A tryptophan on a loop of the target, a predicted acetyltransferase from Rubritalea, marks the site studied here, beside a tyrosine and a proline. The binder is a nanobody whose CDR3 lies against this loop and reaches the neighbouring strands and helices.

Target sequence: MNKSSITETSDSCPLLHQRLQSYEAEFSPLTGKQPGPDGKYMLDVDLTLTENHLYLLEDTPIGFCIKGETDGHHDILEFYIQPELRSNGRGEQLAHEIFSRHKGPWQVRQIEGAHKARNFWRRAIHNYTGGLYSEEQLHDPYWGPVTRQRFTSL

Starting nanobody: QVQLQESGGGLVQAGGSLRLSCAASRSLSSTWPLNWYRQPPGMQRELVATIKRGGITDYADSVKGRFTISRDRARNTVYLQMNSLKPEDTGVYYCNAAYLGRFLYNIQDYWGQGTQVTVSS

Computed backbone of the complex, before any changes:
């Protein structure tokens, strides 16, 4: 059985940056980003201002979570598992580790059409809290209809 | 965590102009959609202007033709140029960074502290 770990990292961790570059490349058709002369993409997030976590499988970076805060609640800024390894509960394992490392009030939000995301977060939060969470339908002036889950990580 | 700081608010006569600035952390300003909201006295925040990836802008009907949002990526700053100001433009103006996670499409946003704009008749 392959060993996995989730590790909080510094903003300069080479393995985190390696994984982020693959992430930027994967989504570059959507974002329109182009690599610079050195072949590297600009990152969207200032990693000095976030809590950064790297998901390792046998010391290989296969995913990450960049955690931020919104409205006094912990919130997910970036969340990623590489495509070939998006099975066997790895996403939920990453989510639960981040929830457990960051106690207190949490929220996660999804836009109206993000059905897979909403199903994933509902399951992850339900399993983590034993069903002790709330869910609201909101109207956001920029995003339109939004589903928000809130819970407290104990 | 992203930090946003607004400046440039103040008292201005109707018909006048102001330019609001929002300074963002260095990594944020290049690709995130950035928004200006305002909160009139006793009312809810309302979206005023948006600048999206690729420089596409959008405006509330009440400010179209009078307000212009722009971005200076080198300075990590977003501006709101407000012309032909009216008393109904009075309120606290907030900068907001809005982001949609690419993998799971979860919403993330951050708010500045706000800057007061008062338009006297």
């Amino acid at each position: 059985m392959n060993k996995s770990s989730i590790t909080e990292t510094s903003d300069s961790c080479p393995l985190l940056h390696q994984r982020l570059q693959s992430y930027e490349a994967e989504f570059s058709p959507l974002t329109g980003k182009q690599p610079g002369p050195d072949g590297k993409y600009m990152l969207d997030v200032d990693l000095t201002l976030t809590e950064n976590h790297l998901y390792l499988l046998e010391d290989t970076p296969i995913g990450f979570c960049i955690k931020g805060e919104t409205d006094g609640h912990h919130d997910i800024l970036e969340f990623y598992i590489q495509p070939e390894l998006r099975s066997n509960g790895r996403g939920e394992q990453l989510a639960h580790e981040i929830f457990s490392r960051h106690k207190g009030p949490w929220q996660v939000r999804q836009i109206e059409g993000a059905h897979k995301a909403r199903n994933f977060w509902r399951r992850a939060i339900h399993n983590y809290t034993g069903g002790l969470y709330s869910e609201e339908q909101l109207h956001d002036p920029y995003w339109g209809p939004v589903t928000r889950q809130r819970f407290t990580s104990l | 965590q992203v930090q946003l700081q607004e400046s440039g608010g103040g008292l201005v006569q109707a018909g006048g102009s102001l330019r609001l600035s929002c300074a963002a952390s260095r990594s944020l300003s290049s690709t995130w959609p950035l928004n200006w909201y305002r909160q009139p006295p006793g009312m809810q925040r309302e979206l005023v202007a948006t600048i999206k990836r690729g420089g596409i802008t959008d405006y509330a009907d009440s400010v179209k033709g009078r307000f212009t949002i722009s971005r200076d990526r080198a300075r990590n700053t977003v501006y709101l140029q407000m012309n032909s100001l009216k008393p109904e433009d009075t309120g606290v103006y907030y900068c907001n960074a809005a982001y949609l996670g690419r993998f799971l499409y979860n919403i993330q946003d951050y708010w500045g502290q706000g800057t007061q704009v008062t338009v006297s008749s």

Numbering is sequential along each chain and follows no antibody scheme. All structures and effects are computed, not measured, with each effect drawn from a comparison of predicted interfaces. Each round applies script-chosen mutations to the working design, the best sequence so far.

## Round 1: I107→Y

Once I107→Y is in the sequence, predicted affinity is lower. In CDR3, I107 packs against target R109, I111, V146 and the loop tryptophan W143, while its backbone hydrogen-bonds to R109. The variant has no reliable pose, possibly because a tyrosine ring is too bulky for this space.

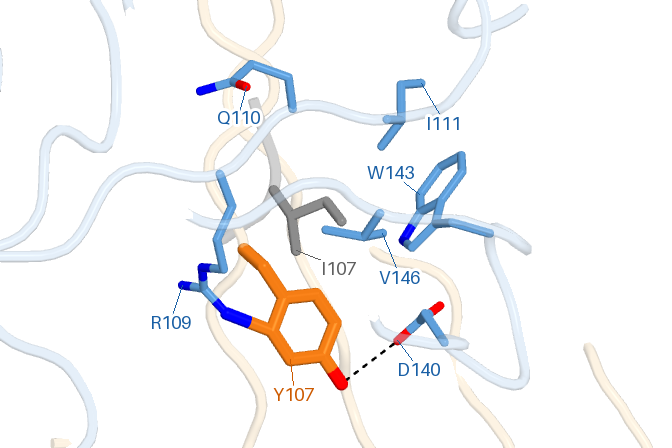
I107→Y, with the old side chain in gray, the new one in orange and target residues, including R109, I111 and W143, in blue. Each close-up shows one of several predicted models, with close polar atoms joined by dashes; the description keeps to bonds found in a majority of the models.

## Round 2: N35→R/L104→K

The N35→R/L104→K change sharply decreases predicted affinity. Binder N35, in CDR1, rests on target Y142, and L104, in CDR3, sits among target F79, A117, F120 and W121. The variant cannot be placed confidently. Burying lysine in that hydrophobic pocket is probably costly, but neither mutation is tested alone.

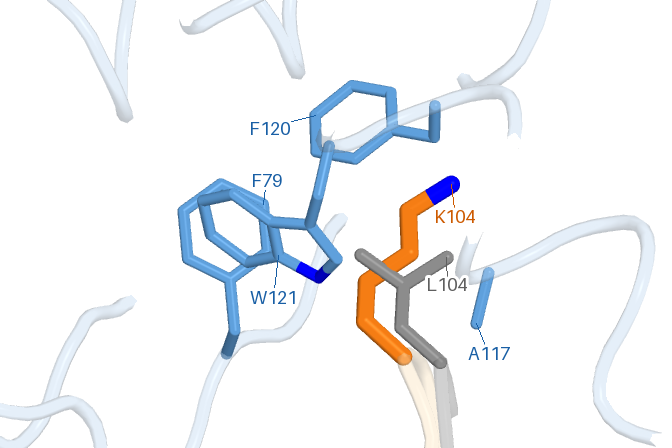
L104→K with target F79, A117, F120 and W121.

## Round 3: N106→A

N106→A yields a binder expected to grip the target far less firmly than the working design. This CDR3 asparagine only grazes target I76, V108, R109 and W121, yet the pose becomes uncertain without it. Such light contacts do not explain the loss.

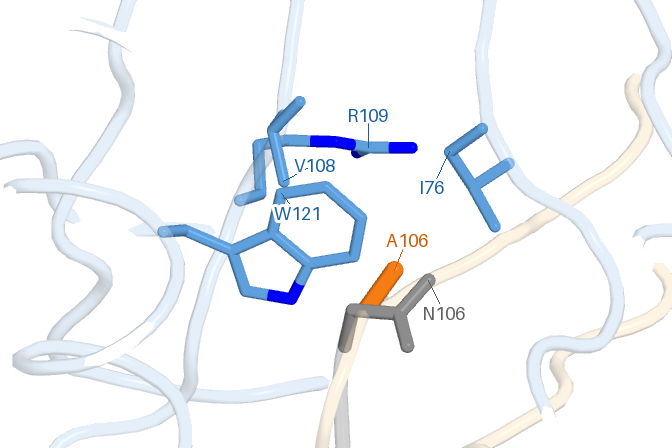
N106→A with target I76, V108, R109 and W121.

## Round 4: N106→E

With N106→E in place, predicted affinity is much lower. Glutamate is polar but longer than asparagine and charged, and again no dependable pose emerges. Polarity alone appears insufficient here.

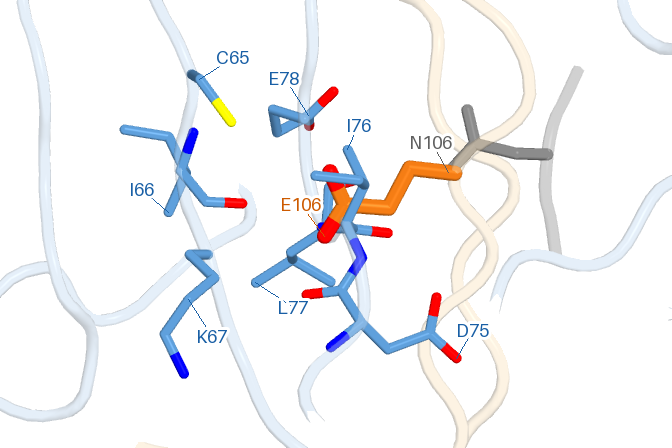
N106→E laid onto the earlier design's pose, with target D75, I76, L77 and E78.

## Round 5: F103→R

The F103→R change greatly reduces modelled affinity. In CDR3, F103 lies against target F79, Y80 and R86. The variant's placement is unresolved, but arginine plausibly sacrifices aromatic packing and brings a like charge toward R86.

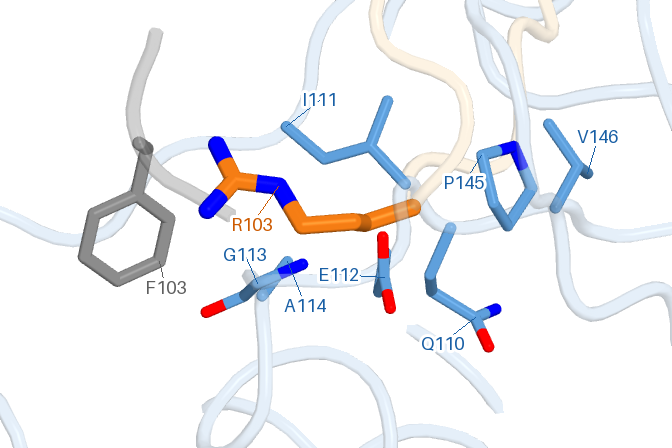
F103→R laid onto the earlier design's pose, with target Q110, I111, E112 and V146.

## Round 6: F103→S/I107→E

F103→S/I107→E gives a binder predicted to hold the target far more weakly. It removes both the ring against target F79 and Y80 and the aliphatic chain against I111 and W143, leaving no credible pose. Lost hydrophobic packing is a likely cause, though each mutation's share is unknown.

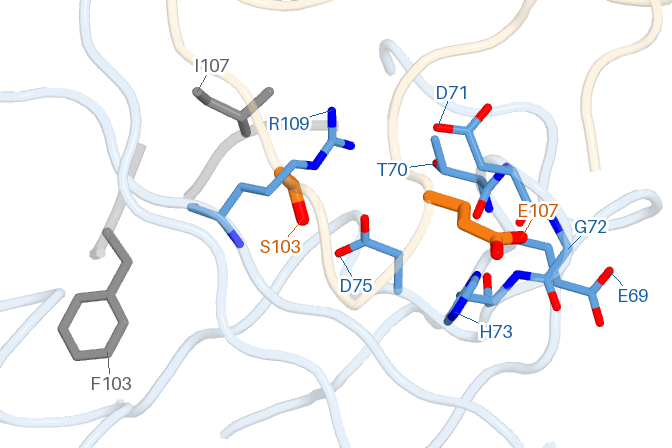
F103→S/I107→E laid onto the earlier design's pose, with target E69, T70, D75 and R109.

## Round 7: L100→F/I107→Q

Once L100→F/I107→Q is introduced, computed affinity is much lower. Both original CDR3 residues touch target I111 and W143, and their replacements cannot be located reliably. Added bulk, added polarity or both may disturb this shared patch.

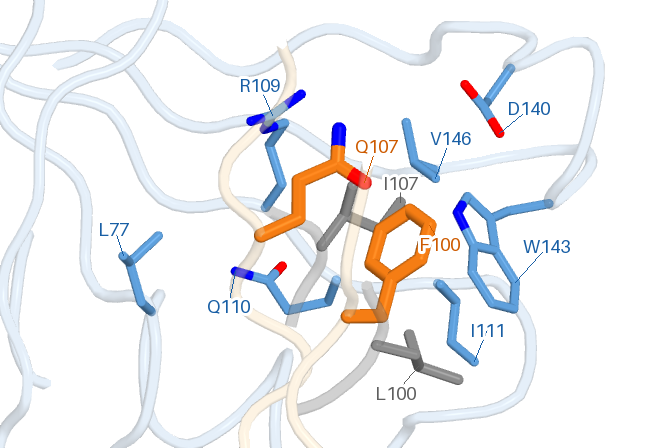
L100→F/I107→Q with target R109, I111, W143 and V146.

## Round 8: N106→W

The N106→W change strongly decreases predicted affinity. Light contacts around target I76 give way to an uncertain pose. Since small, acidic and aromatic replacements all fare badly, asparagine's particular shape or hydrogen bonding may support the loop.

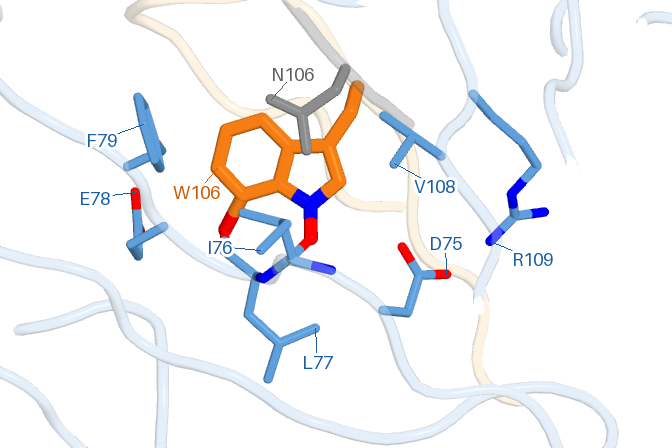
N106→W with target I76, L77, V108 and R109.

## Round 9: S27→L/Y99→A

S27→L/Y99→A yields a much looser predicted grip, so the starting sequence remains the working design. Binder S27, in CDR1, only brushes target L43 and D46. Y99, in CDR3, packs against target D44, L77 and E78 and hydrogen-bonds to E78. The variant has no settled pose, and losing the tyrosine is the likelier cause, although it is not isolated.

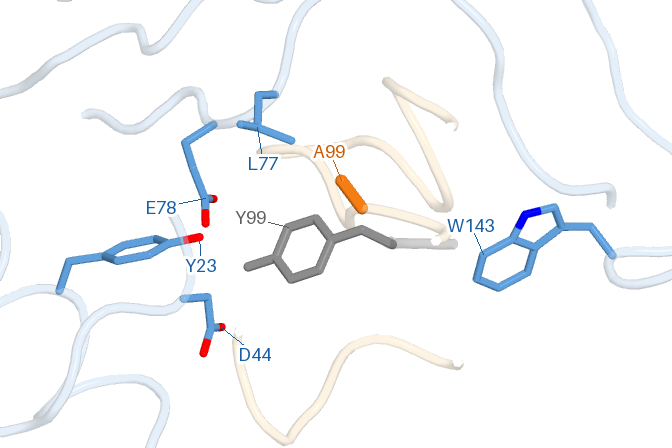
Y99→A laid onto the earlier design's pose, with target D44, L77 and E78.

## Round 10: D109→E

With D109→E in the sequence, predicted affinity is higher, and the mutation joins the working design. This CDR3 residue keeps its salt bridge to target R109 and stays near the like-charged D140. Its backbone hydrogen bond to target T70 disappears, as does the backbone pairing of binder I107 with R109, while binder R102 gains a backbone hydrogen bond to target Y23. The longer acid may reach R109 more comfortably, but the contacts give no clear explanation.

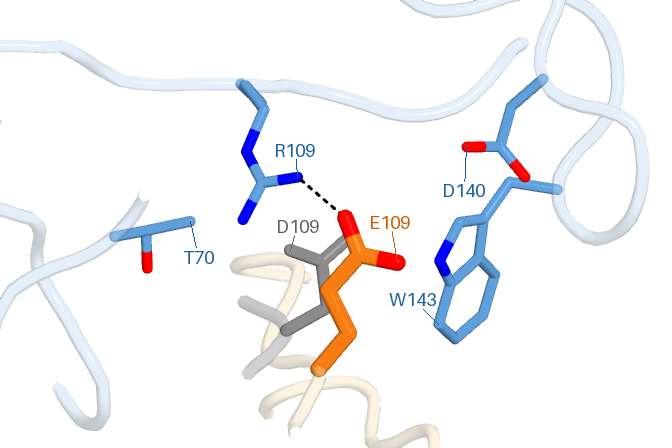
D109→E with target T70, R109, D140 and W143.

## Round 11: S27→A/A98→L

The S27→A/A98→L change cuts predicted affinity steeply. Binder S27 has no persistent contact, whereas A98, in CDR3, fits against target Y142 and W143. Leucine may crowd those rings, though the pose is uncertain and the mutations are not separated.

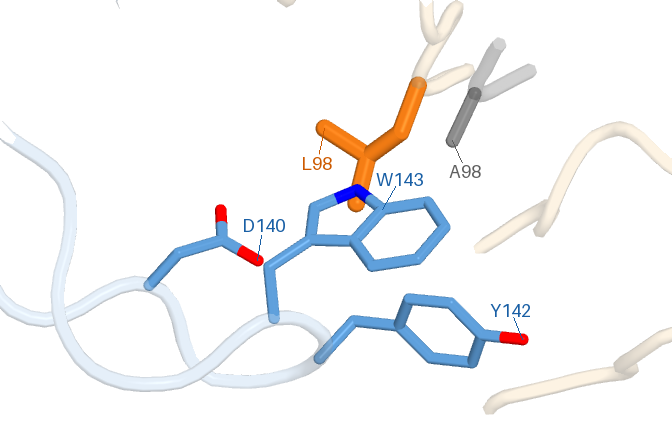
A98→L with target D140, Y142 and W143.

## Round 12: N106→M

N106→M produces a binder modelled to grip far less firmly. In the working design N106 now packs against target I76, while the methionine variant lacks a trustworthy pose. Even a flexible nonpolar chain is no substitute, which again suggests a specific role for the short amide.

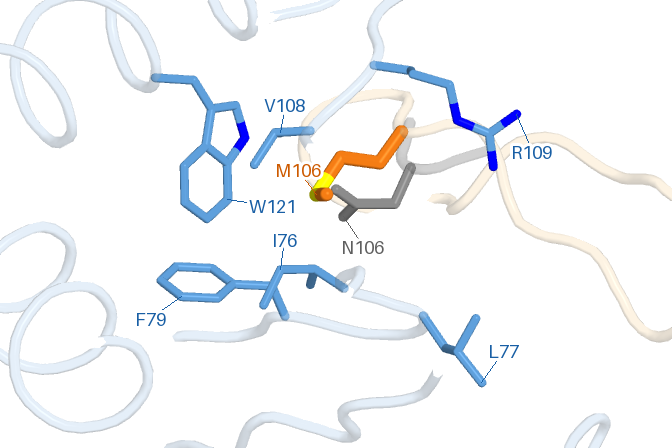
N106→M with target I76, L77, V108 and W121.

## Round 13: Q108→Y

Once Q108→Y is present, predicted affinity is much higher, and the mutation is carried forward. In the working design this CDR3 glutamine touches only target L77. Tyrosine keeps that contact, spreads across G68, E69 and D75, and hydrogen-bonds to the E69 backbone. A flat ring with a polar tip appears well suited to this strand surface. Elsewhere, binder R26 meets target L49, binder Y105 meets target I111, and I107 regains its backbone pairing with target R109.

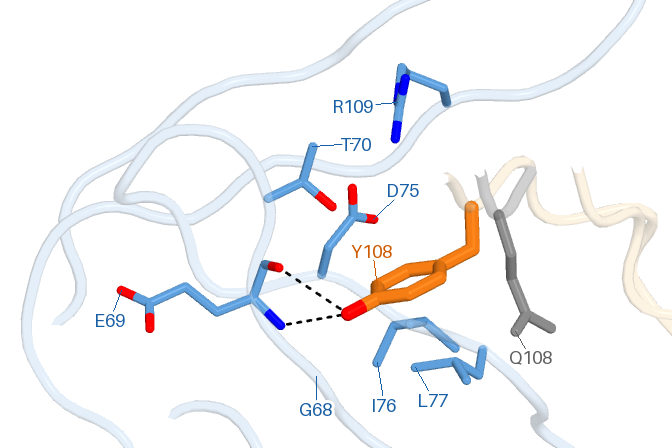
Q108→Y with target G68, E69, D75 and L77.

## Round 14: T31→S/Y105→R

The T31→S/Y105→R change increases predicted affinity, and both mutations enter the working design. In CDR1, serine retains the hydrogen bond to target D44 and adds packing against it. In CDR3, arginine keeps the contact with target I111 but loses A114. Binder F103 gains packing and a backbone hydrogen bond with target Y23, binder T50 meets target Y142, and I107 loses a backbone hydrogen bond to target R109. The gain may reflect a small resettling of the interface and cannot be assigned to either mutation.

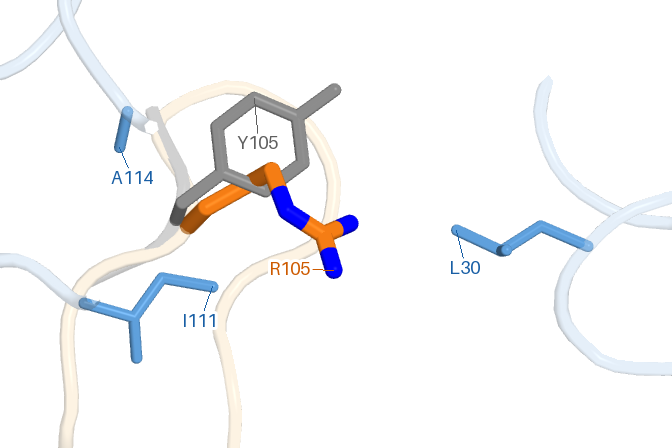
Y105→R with target L30, I111 and A114.

## Round 15: L100→G

L100→G leaves a binder expected to hold on far less firmly. Glycine removes the side chain that lies against target I111 and W143 and may loosen CDR3. No reliable pose remains, consistent with leucine anchoring this patch.

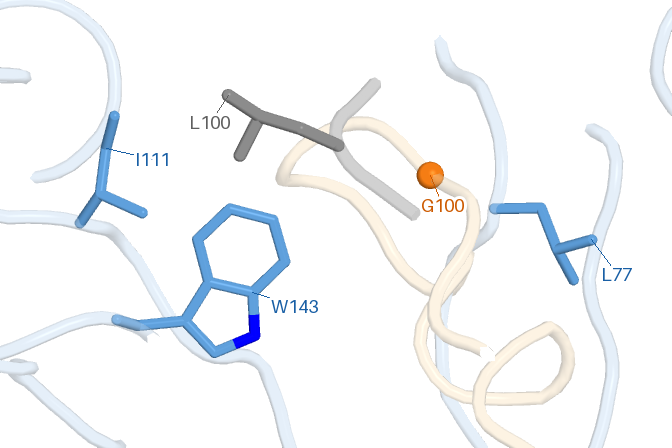
L100→G laid onto the earlier design's pose, with target L77, I111 and W143.

## Round 16: S31→R

With S31→R in place, predicted affinity is about unchanged, and the working design keeps serine. Arginine trades the hydrogen bond to target D44 for a salt bridge and also touches target T31. The cost of desolvating and ordering a long side chain may offset these contacts.

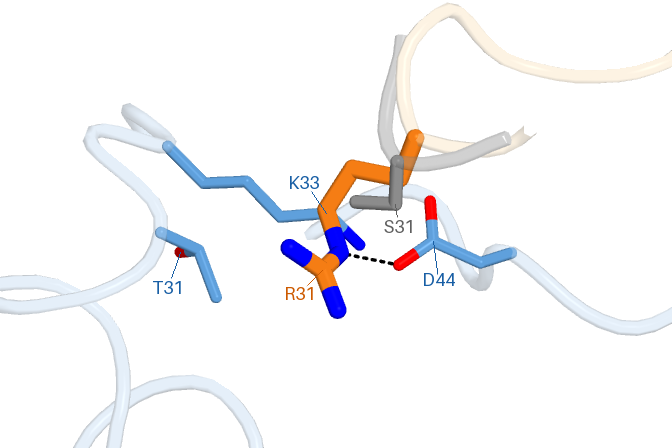
S31→R with target T31, K33 and D44.

## The resulting design

The best design carries T31→S/Y105→R/Q108→Y/D109→E and is predicted to bind far better than the start, with a confidently modelled interface.

Final nanobody: QVQLQESGGGLVQAGGSLRLSCAASRSLSSSWPLNWYRQPPGMQRELVATIKRGGITDYADSVKGRFTISRDRARNTVYLQMNSLKPEDTGVYYCNAAYLGRFLRNIYEYWGQGTQVTVSS

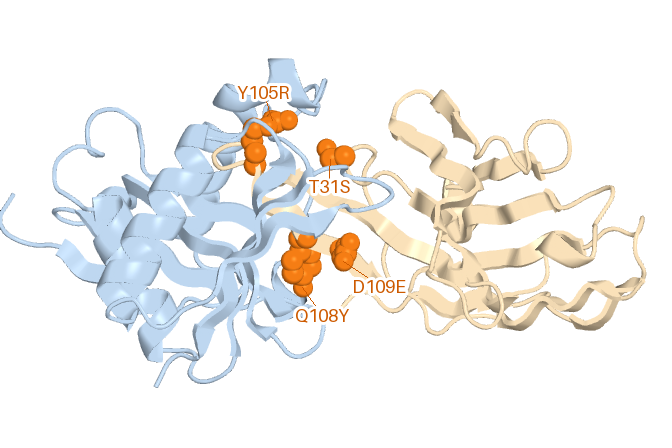
The final complex, with the target in pale blue, the binder in pale orange and side chains that differ from the start as orange spheres.

The predictions favor a binder whose CDR3 carries the interface, with aliphatic L100 and I107 against target I111 and W143, and aromatic F103 against target Y23 and Y80. Paired mutations suggest, less directly, keeping a small residue at binder position 98, tyrosine at 99 and leucine in the hydrophobic pocket at 104. Position 106 favors asparagine, which in the final model hydrogen-bonds to the backbone of target I76 and L77, a possible reason for its sensitivity.

Around this core, the predictions favor tyrosine at binder position 108 to cover the strands, glutamate at 109 to pair with target R109, and a hydrogen-bond donor at 31 facing target D44. Arginine is accommodated at 105. They argue against replacing N106, putting a bulky ring at 107, stripping the side chain from 100, or introducing charge at the hydrophobic anchors.